# A nanobody against a Bacteroidota NUDIX protein

The target is a NUDIX domain-containing protein from Bacteroidota, or possibly one domain of it.

Target sequence: MKYIDCVGLIVVENRELMLAFSKNKNAWYLPGGKVDAGETPLQAMQREIREELNMDLPADSLHWYYHITAPAFGENNVEMRQNCFLHQLRQTPQPSAEIGAVRFFSLETYRKEQHQVRGVLLAFEKLQQDGLVD

Starting nanobody: QVQLQESGGGLVQAGGSLRLSCAASGSDDFTIKDGWYRQAPGKQRELLASIAFNGSTYYADSVKDRFTISRDNAKNTVYLQINSLKPEDTAVYYCNSLRVSAEYEKPDYWGQGTQVTVSS

Here is the predicted structure of the unmutated complex.
Amino acid sequence: MKYIDCVGLIVVENRELMLAFSKNKNAWYLPGGKVDAGETPLQAMQREIREELNMDLPADSLHWYYHITAPAFGENNVEMRQNCFLHQLRQTPQPSAEIGAVRFFSLETYRKEQHQVRGVLLAFEKLQQDGLVD
Amino acid sequence: QVQLQESGGGLVQAGGSLRLSCAASGSDDFTIKDGWYRQAPGKQRELLASIAFNGSTYYADSVKDRFTISRDNAKNTVYLQINSLKPEDTAVYYCNSLRVSAEYEKPDYWGQGTQVTVSS
Repeated sequence: MKYIDCVGLIVVENRELMLAFSKNKNAWYLPGGKVDAGETPLQAMQREIREELNMDLPADSLHWYYHITAPAFGENNVEMRQNCFLHQLRQTPQPSAEIGAVRFFSLETYRKEQHQVRGVLLAFEKLQQDGLVD
Repeated sequence: QVQLQESGGGLVQAGGSLRLSCAASGSDDFTIKDGWYRQAPGKQRELLASIAFNGSTYYADSVKDRFTISRDNAKNTVYLQINSLKPEDTAVYYCNSLRVSAEYEKPDYWGQGTQVTVSS
């Protein structure tokens, strides 16, 4: 069993969760990625969002929210350990690199997608418990 | 530790209004959501309204036309305007705050409650 340390961005608007489409995985994920050697989770969150969505997020606009442990989508014997950060958008995300699109989902609309990533389902569960989505 | 202090309750005639306040002190923790609940004698505590960090609000169907939640971030205070009061609104009203620290979840914080009594 291998472990990867990751970060994920939680943006909620109109009781829906923002997800990013990975062209490589053909699935919708929380925007984010792996934590590089020598980075804090916050630094990784800022770097990943700049790379994927062309946004420079100030540290004071990112608030730790939850930690998710889940099997990594599409990989055998890999467990993802993900620190998730709340953010409120102040600019329009501009998808780039492997990200093909950004879209807001309810859990209902997410379940209609071809693939459901376990970590995203766990994020929806936590957000429902906190009354932030339906 | 966060301390929540409700105020603004009291005795009011049916059809009247009150403005409840919940002032928070004691912590820099980030607020995910603040809410108002009530509990009448012999009944379960019920959620009335909440306001999330992003400004999103929720109202229970029983109160959505009469109650309004708002927040003043500068004063770290959440308000509940309660209008067109009925005797069945008589209860203790509690505020609740869901918060996180930089690295972990915090338990829910609750105020001690403020009594609202509506006379017929």

The target's site spans strand residues (Ile10 to Glu13, His63 to Tyr65, Leu86), helix residues including Lys126 and Asp130, and loop residues including Arg15, His87, Gln88, Leu132 and Asp134.

Every structure and change in binding here comes from computation, not experiment. Numbering is sequential along each chain, with no antibody scheme. All mutations are in the nanobody, and each variant is compared with the current lead, initially the starting design.

## Phe30 to Gln, Val100 to Tyr

What happens when CDR1 loses a ring and CDR3 gains one?

Prediction: The modelled interface deteriorates sharply. Phe30 rests against target His63 and Leu86, and Val100 against target Trp64. The variant cannot be placed reliably, so its contacts offer no explanation.

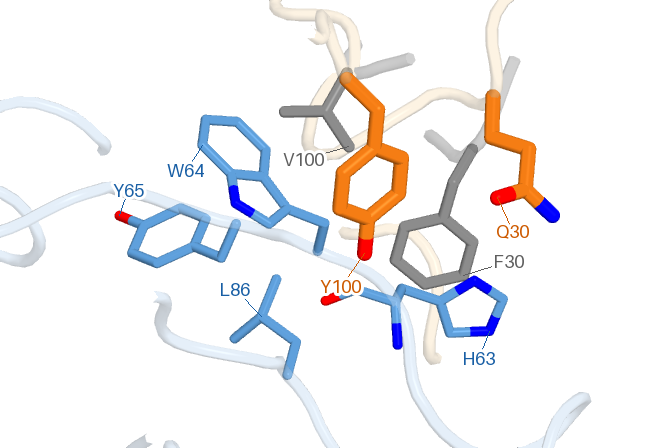
Val100 to Tyr and Phe30 to Gln near His63, Trp64 and Leu86, with old side chains gray, new ones orange and target residues blue. Only one of the repeated predictions is pictured each time, with dashes for its possible hydrogen bonds; the text follows the consensus of the predictions, so the two can differ.

## Lys33 to Arg, Ala52 to Ile, Val100 to Thr

How does a mutation in each CDR affect the fit?

Prediction: Binding is expected to strengthen, and this variant becomes the current lead. Arg33 keeps lysine's hydrogen bond to the backbone of target Asp130. Ile52 packs against target Leu132, which alanine only grazes. Thr100, valine-sized but bearing a hydroxyl, trades packing on target Trp64 for a hydrogen bond to its backbone. Nanobody Ile32 and Tyr58 also gain contact with target Leu86 and Arg15, respectively. No single mutation can be credited.

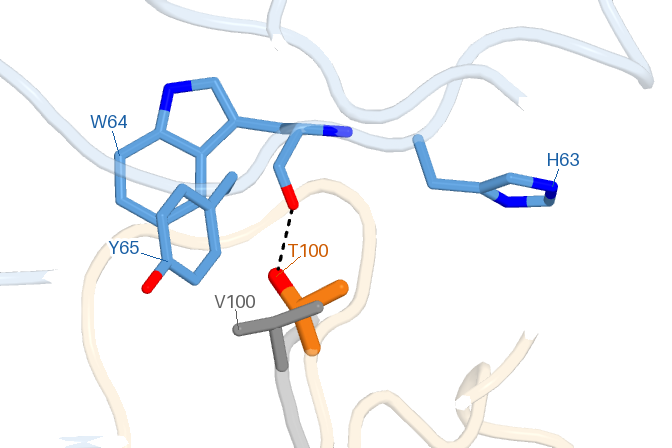
Val100 to Thr beside target His63, Trp64 and Tyr65.

## Tyr58 to Ser, Glu103 to Ile

What follows from a smaller residue in CDR2 and a nonpolar one in CDR3?

Prediction: The pair is predicted to weaken binding greatly. Serine hardly reaches target Arg15, where Tyr58 packs, and Ile103 lacks even glutamate's faint contact with target Trp64. Nanobody Thr100 also loses its hydrogen bond, suggesting that CDR3 shifts.

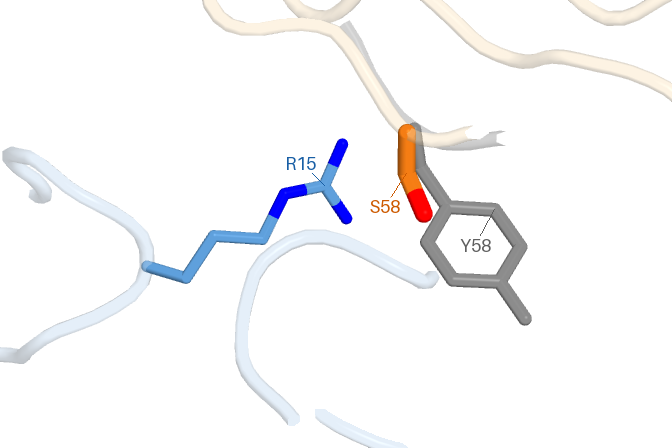
Tyr58 to Ser beside target Arg15.

## Phe53 to Tyr

What does a hydroxyl on this CDR2 ring do?

Prediction: The modelled interface improves, making this the current lead. Phe53 packs against target Leu86 and Gln88. Tyrosine keeps that packing, extends it to target His87 and Leu132, and hydrogen-bonds to the backbone of target Val12 and His87. The hydroxyl probably anchors the ring by pairing with exposed backbone groups.

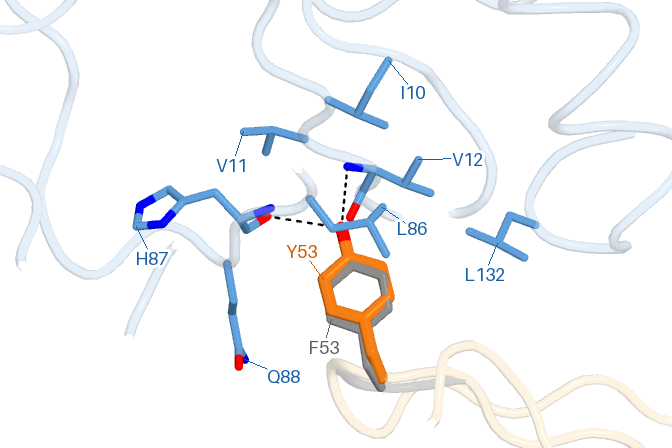
Phe53 to Tyr among target Val12, Leu86, His87, Gln88 and Leu132.

## Phe30 to Ser, Glu103 to Ala

What comes of shortening side chains in CDR1 and CDR3?

Prediction: Computed binding becomes much weaker. In the current lead, Phe30 lies against target His63 and Glu103 against target Trp64. Serine and alanine only brush these rings, so lost packing is a plausible cause.

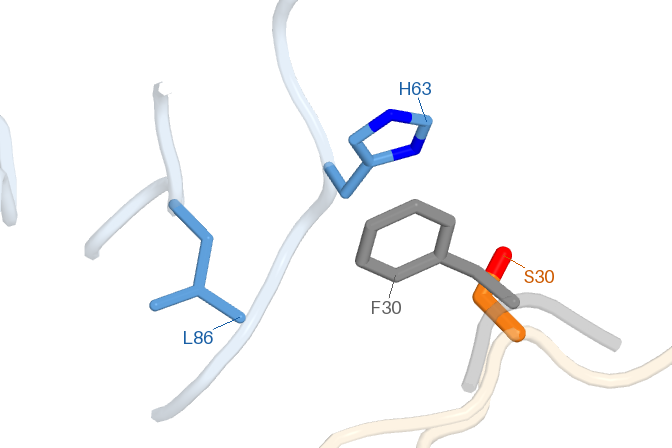
Phe30 to Ser near target His63 and Leu86.

## Tyr58 to Trp, Thr100 to Leu

How do bulkier residues fare in CDR2 and CDR3?

Prediction: The modelled interface deteriorates. Trp58 meets target Arg15 as tyrosine does. Leu100 packs against target His63 and Tyr65, but its hydrocarbon side chain cannot replace threonine's hydrogen bond to the target's Trp64 backbone. Nanobody Glu105 also loses its salt bridge to target Lys126. The added packing may not offset these polar losses.

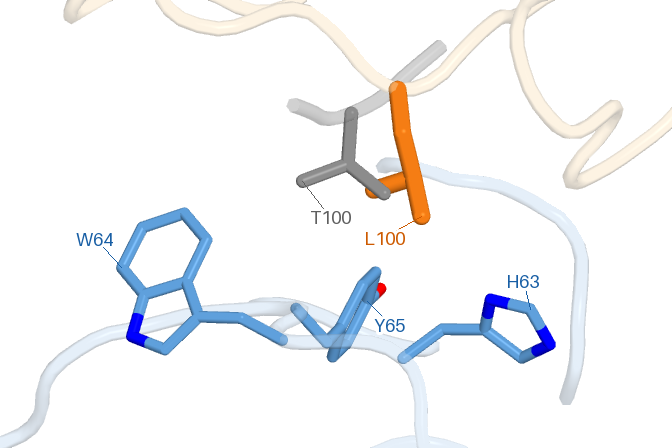
Thr100 to Leu beside target His63, Trp64 and Tyr65.

## Arg33 to Ser, Tyr53 to Trp

What if a CDR1 side chain shrinks while a CDR2 ring grows?

Prediction: A large loss of binding is expected. Ser33 only skims target Asp130 and Leu132, giving up arginine's hydrogen bond. Trp53 packs against target Val12, Leu86 and Leu132 but lacks tyrosine's bonds to the target backbone. Either loss could be responsible.

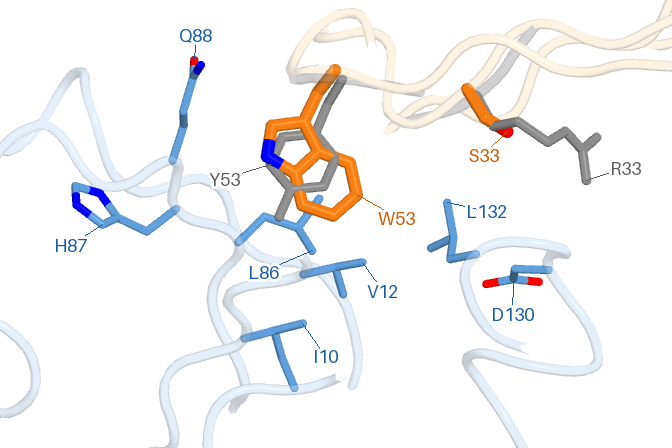
Tyr53 to Trp and Arg33 to Ser near target Val12, His87, Asp130 and Leu132.

## Phe30 to Glu

How does an acid fare at this CDR1 position?

Prediction: This mutation is predicted to weaken binding severely. The ring that packs on target His63 is gone, and the model finds no dependable binding arrangement. A flexible, charged side chain is probably a poor substitute for a flat, nonpolar one.

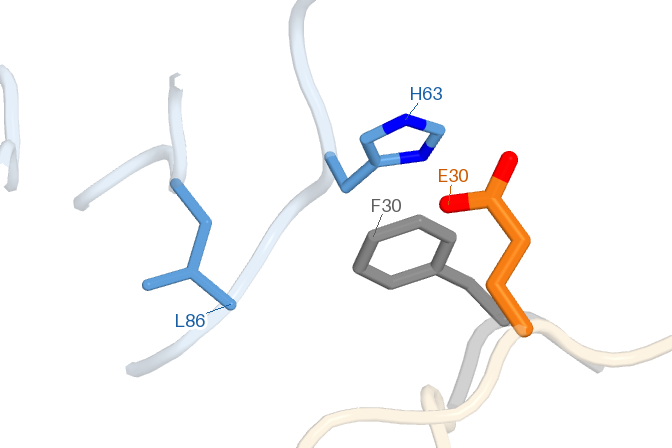
Phe30 to Glu near target His63 and Leu86, with the variant laid onto the earlier design's pose.

## Phe30 to Lys, Glu103 to Trp

What about a positive charge in CDR1 with a large ring in CDR3?

Prediction: The modelled interface deteriorates markedly. Lys30 still lies against target His63, while Trp103 keeps glutamate's contact with target Trp64 and adds target Pro41. These contacts do not explain the decline.

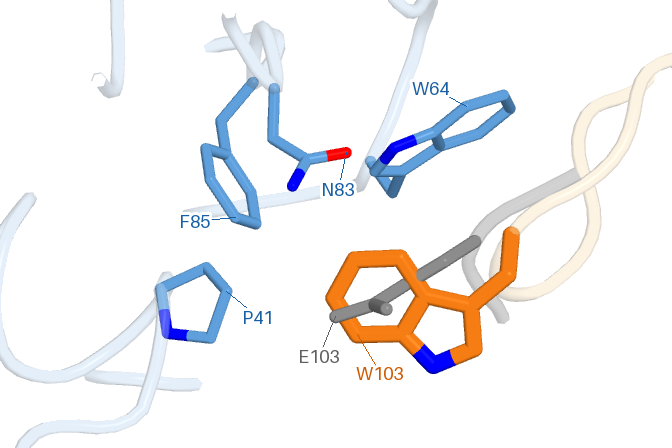
Glu103 to Trp near target Pro41, Trp64, Asn83 and Phe85.

## Ile32 to Phe

What does an aromatic ring do at this CDR1 position?

Prediction: Predicted binding falls steeply. Ile32 nestles among target Tyr65, Leu86 and Leu132, whereas the phenylalanine variant has no trustworthy placement. This hydrophobic patch may suit a compact, branched side chain better than a rigid ring.

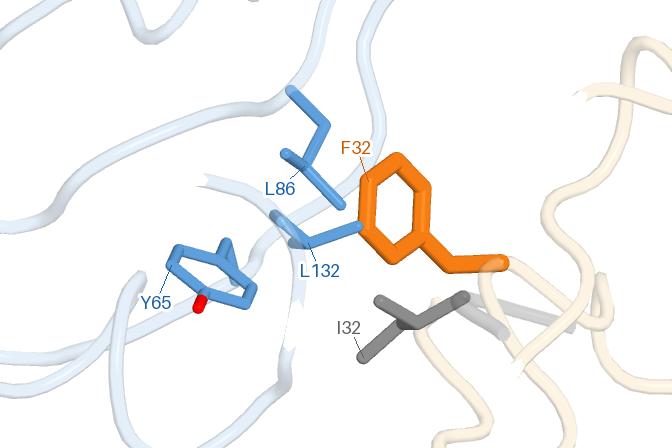
Ile32 to Phe among target Tyr65, Leu86 and Leu132.

## Phe30 to Leu

How does an aliphatic side chain compare with this CDR1 ring?

Prediction: Leucine is predicted to weaken binding substantially. It still touches target His63, and nanobody Glu105 gains packing on target Trp64, so the contacts leave the loss unexplained. Phenylalanine's flat shape may matter, either against the histidine or in supporting its own loop.

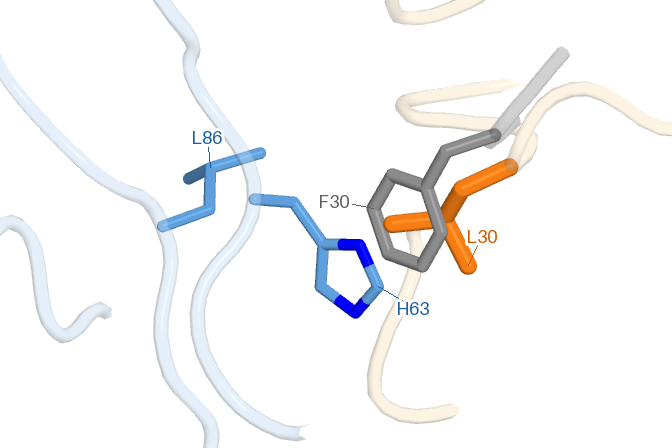
Phe30 to Leu near target His63 and Leu86.

## Ile32 to Tyr

What happens with a hydroxyl-bearing ring here in CDR1?

Prediction: The modelled interface deteriorates drastically. Isoleucine's fit among target Tyr65, Leu86 and Leu132 gives way to an uncertain docking, as with phenylalanine. Both results are consistent with limited room for a ring.

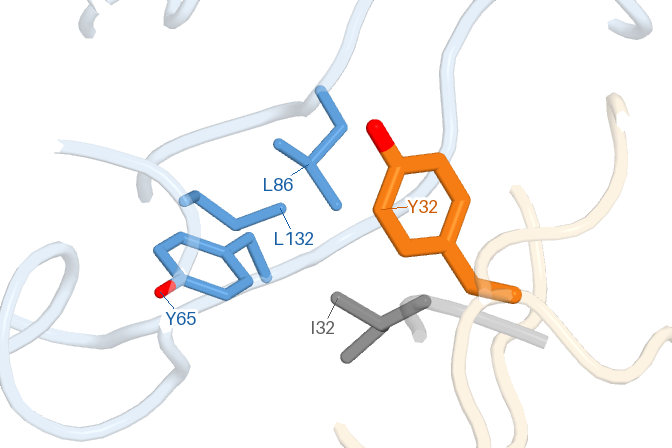
Ile32 to Tyr among target Tyr65, Leu86 and Leu132.

## Tyr53 to Phe, Leu98 to Ser, Glu103 to Asp

What follows from removing the CDR2 hydroxyl and trimming CDR3?

Prediction: Binding is expected to be far weaker. Phe53 retains packing on target Leu86 and Leu132 but loses the backbone hydrogen bonds. Ser98 and Asp103 lose contact with target Asp130 and Trp64, respectively, and nanobody Glu105 loses its salt bridge. Other CDR3 residues settle against target Trp64, apparently without compensating. The earlier gain from Tyr53 suggests that its reversal contributes.

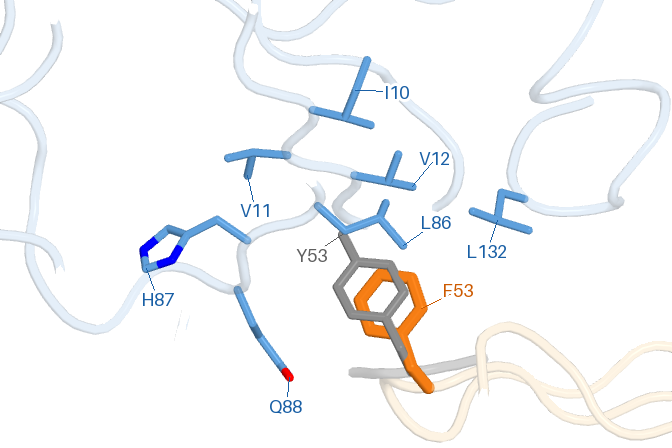
Tyr53 to Phe among target Val12, Leu86, His87, Gln88 and Leu132.

## Glu105 to Tyr

What does exchanging this CDR3 acid for a polar ring do?

Prediction: The mutation is predicted to weaken binding. Glu105 packs on target Tyr66 and forms a salt bridge with target Lys126. Tyrosine packs on target Trp64 and Lys126 and hydrogen-bonds to target Lys126 and Asp130, while nanobody Tyr53 loses contact with target Gln88. Neutral hydrogen bonds may not repay the lost charge pairing.

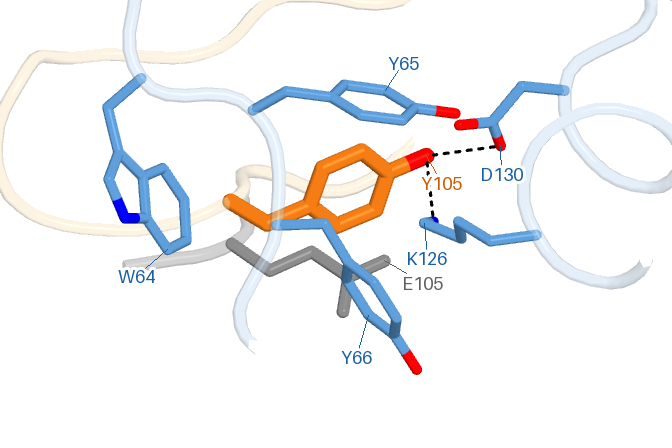
Glu105 to Tyr near target Trp64, Tyr66, Lys126 and Asp130.

## Tyr58 to Lys, Lys106 to Gln

What happens when CDR2 gains a positive charge and CDR3 loses one?

Prediction: The modelled interface improves, and this variant becomes the current lead. Lys58 preserves the packing on target Arg15 and adds a salt bridge to target Asp134. Lys106 has no lasting target contact, but Gln106 packs on target Tyr65 and hydrogen-bonds to its backbone and to target Lys126. A neutral amide plausibly suits that lysine's surroundings better than another positive charge.

Nanobody Thr57 also gains a hydrogen bond from its backbone to target Arg15, and nanobody Tyr104 packs on target Trp64. The Glu105 salt bridge disappears, so it seems dispensable in this setting. Neither mutation is tested alone.

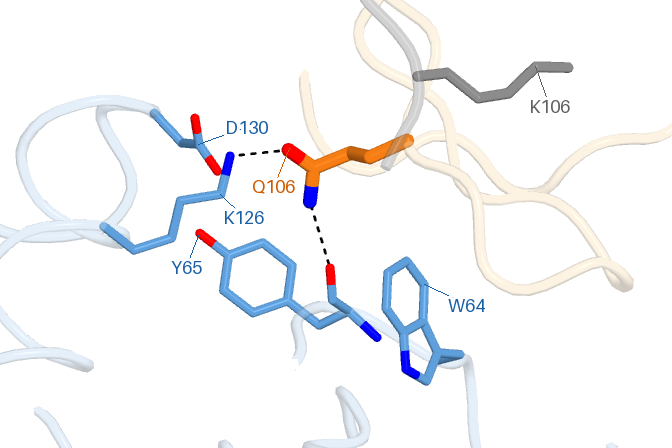
Lys106 to Gln near target Trp64, Tyr65, Lys126 and Asp130.

## Ser50 to Trp, Thr100 to Trp

How does the interface respond to tryptophans in CDR2 and CDR3?

Prediction: Computed binding weakens greatly. Ser50 only grazes target Arg15, whereas Trp50 packs against target Asp130 and Gly131. Trp100 keeps the packing and backbone hydrogen bond with target Trp64 and adds target His63. However, nanobody Tyr53 loses its bonds to the target backbone, suggesting that the bulk displaces it.

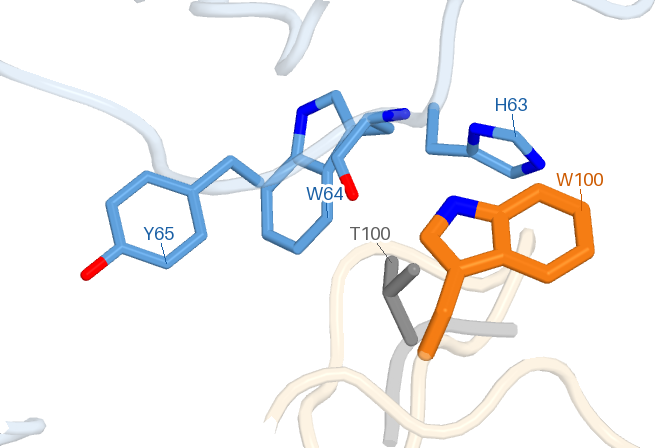
Thr100 to Trp beside target His63, Trp64 and Tyr65.

## Ile32 to Glu, Ser56 to Asp

What do acids in CDR1 and CDR2 bring?

Prediction: The modelled interface deteriorates heavily. Glu32 still touches target Tyr65 and Leu86 but loses target Leu132 and sits near target Asp130, where like charges probably repel. Asp56 exchanges serine's faint contact with target Arg15 for a hydrogen bond to the target's Asn14 backbone. Nanobody Thr57 and Gln106 lose their bonds to target Arg15 and Tyr65, respectively.

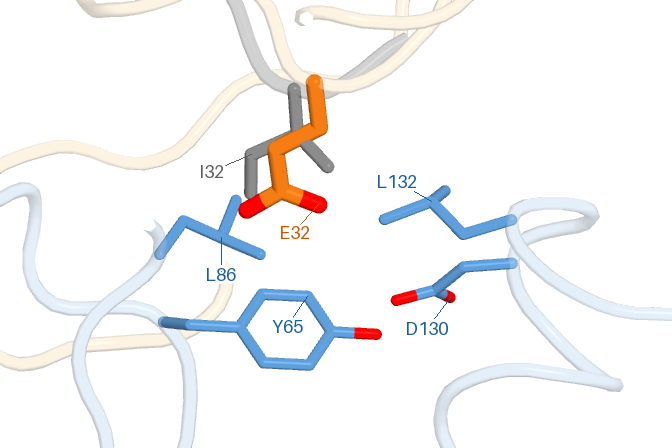
Ile32 to Glu near target Tyr65, Leu86, Asp130 and Leu132.

## The final design

The best design carries Lys33 to Arg, Ala52 to Ile, Phe53 to Tyr, Tyr58 to Lys, Val100 to Thr and Lys106 to Gln. It is predicted to bind far more strongly than the starting nanobody, with a confidently modelled interface.

Final sequence: QVQLQESGGGLVQAGGSLRLSCAASGSDDFTIRDGWYRQAPGKQRELLASIIYNGSTKYADSVKDRFTISRDNAKNTVYLQINSLKPEDTAVYYCNSLRTSAEYEQPDYWGQGTQVTVSS

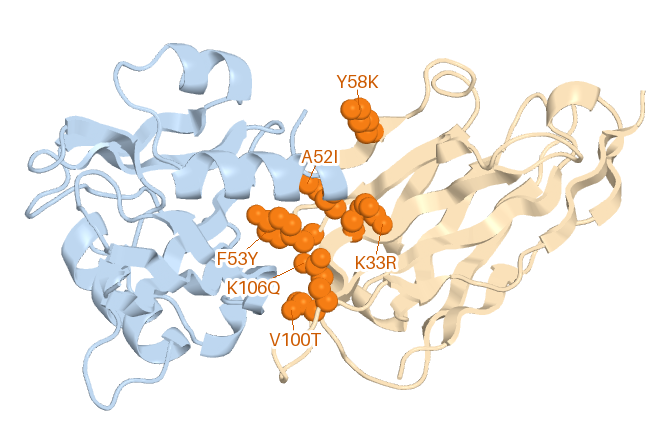
The whole final complex, with the target pale blue, the nanobody pale orange and side chains that differ from the start as orange spheres.

## What does this target want from a binder?

The predictions favor closely fitted nonpolar side chains: the nanobody's Phe30 ring against target His63, compact Ile32 among target Tyr65, Leu86 and Leu132, and Ile52 against target Leu132.

Around these, they favor polar groups that reach the target's backbone. Nanobody Tyr53, which bonds to target Val12 and His87, is the only gain shown in isolation. With less individual evidence, Arg33 suits target Asp130, small Thr100 suits target Trp64, and neutral Gln106 suits target Tyr65 and Lys126. A long, positive Lys58 pairs with target Asp134.

The predictions argue against replacing nanobody Phe30, putting rings or an acid at position 32, swapping Glu105 for tyrosine, or adding bulk at the expense of Tyr53's hydrogen bonds.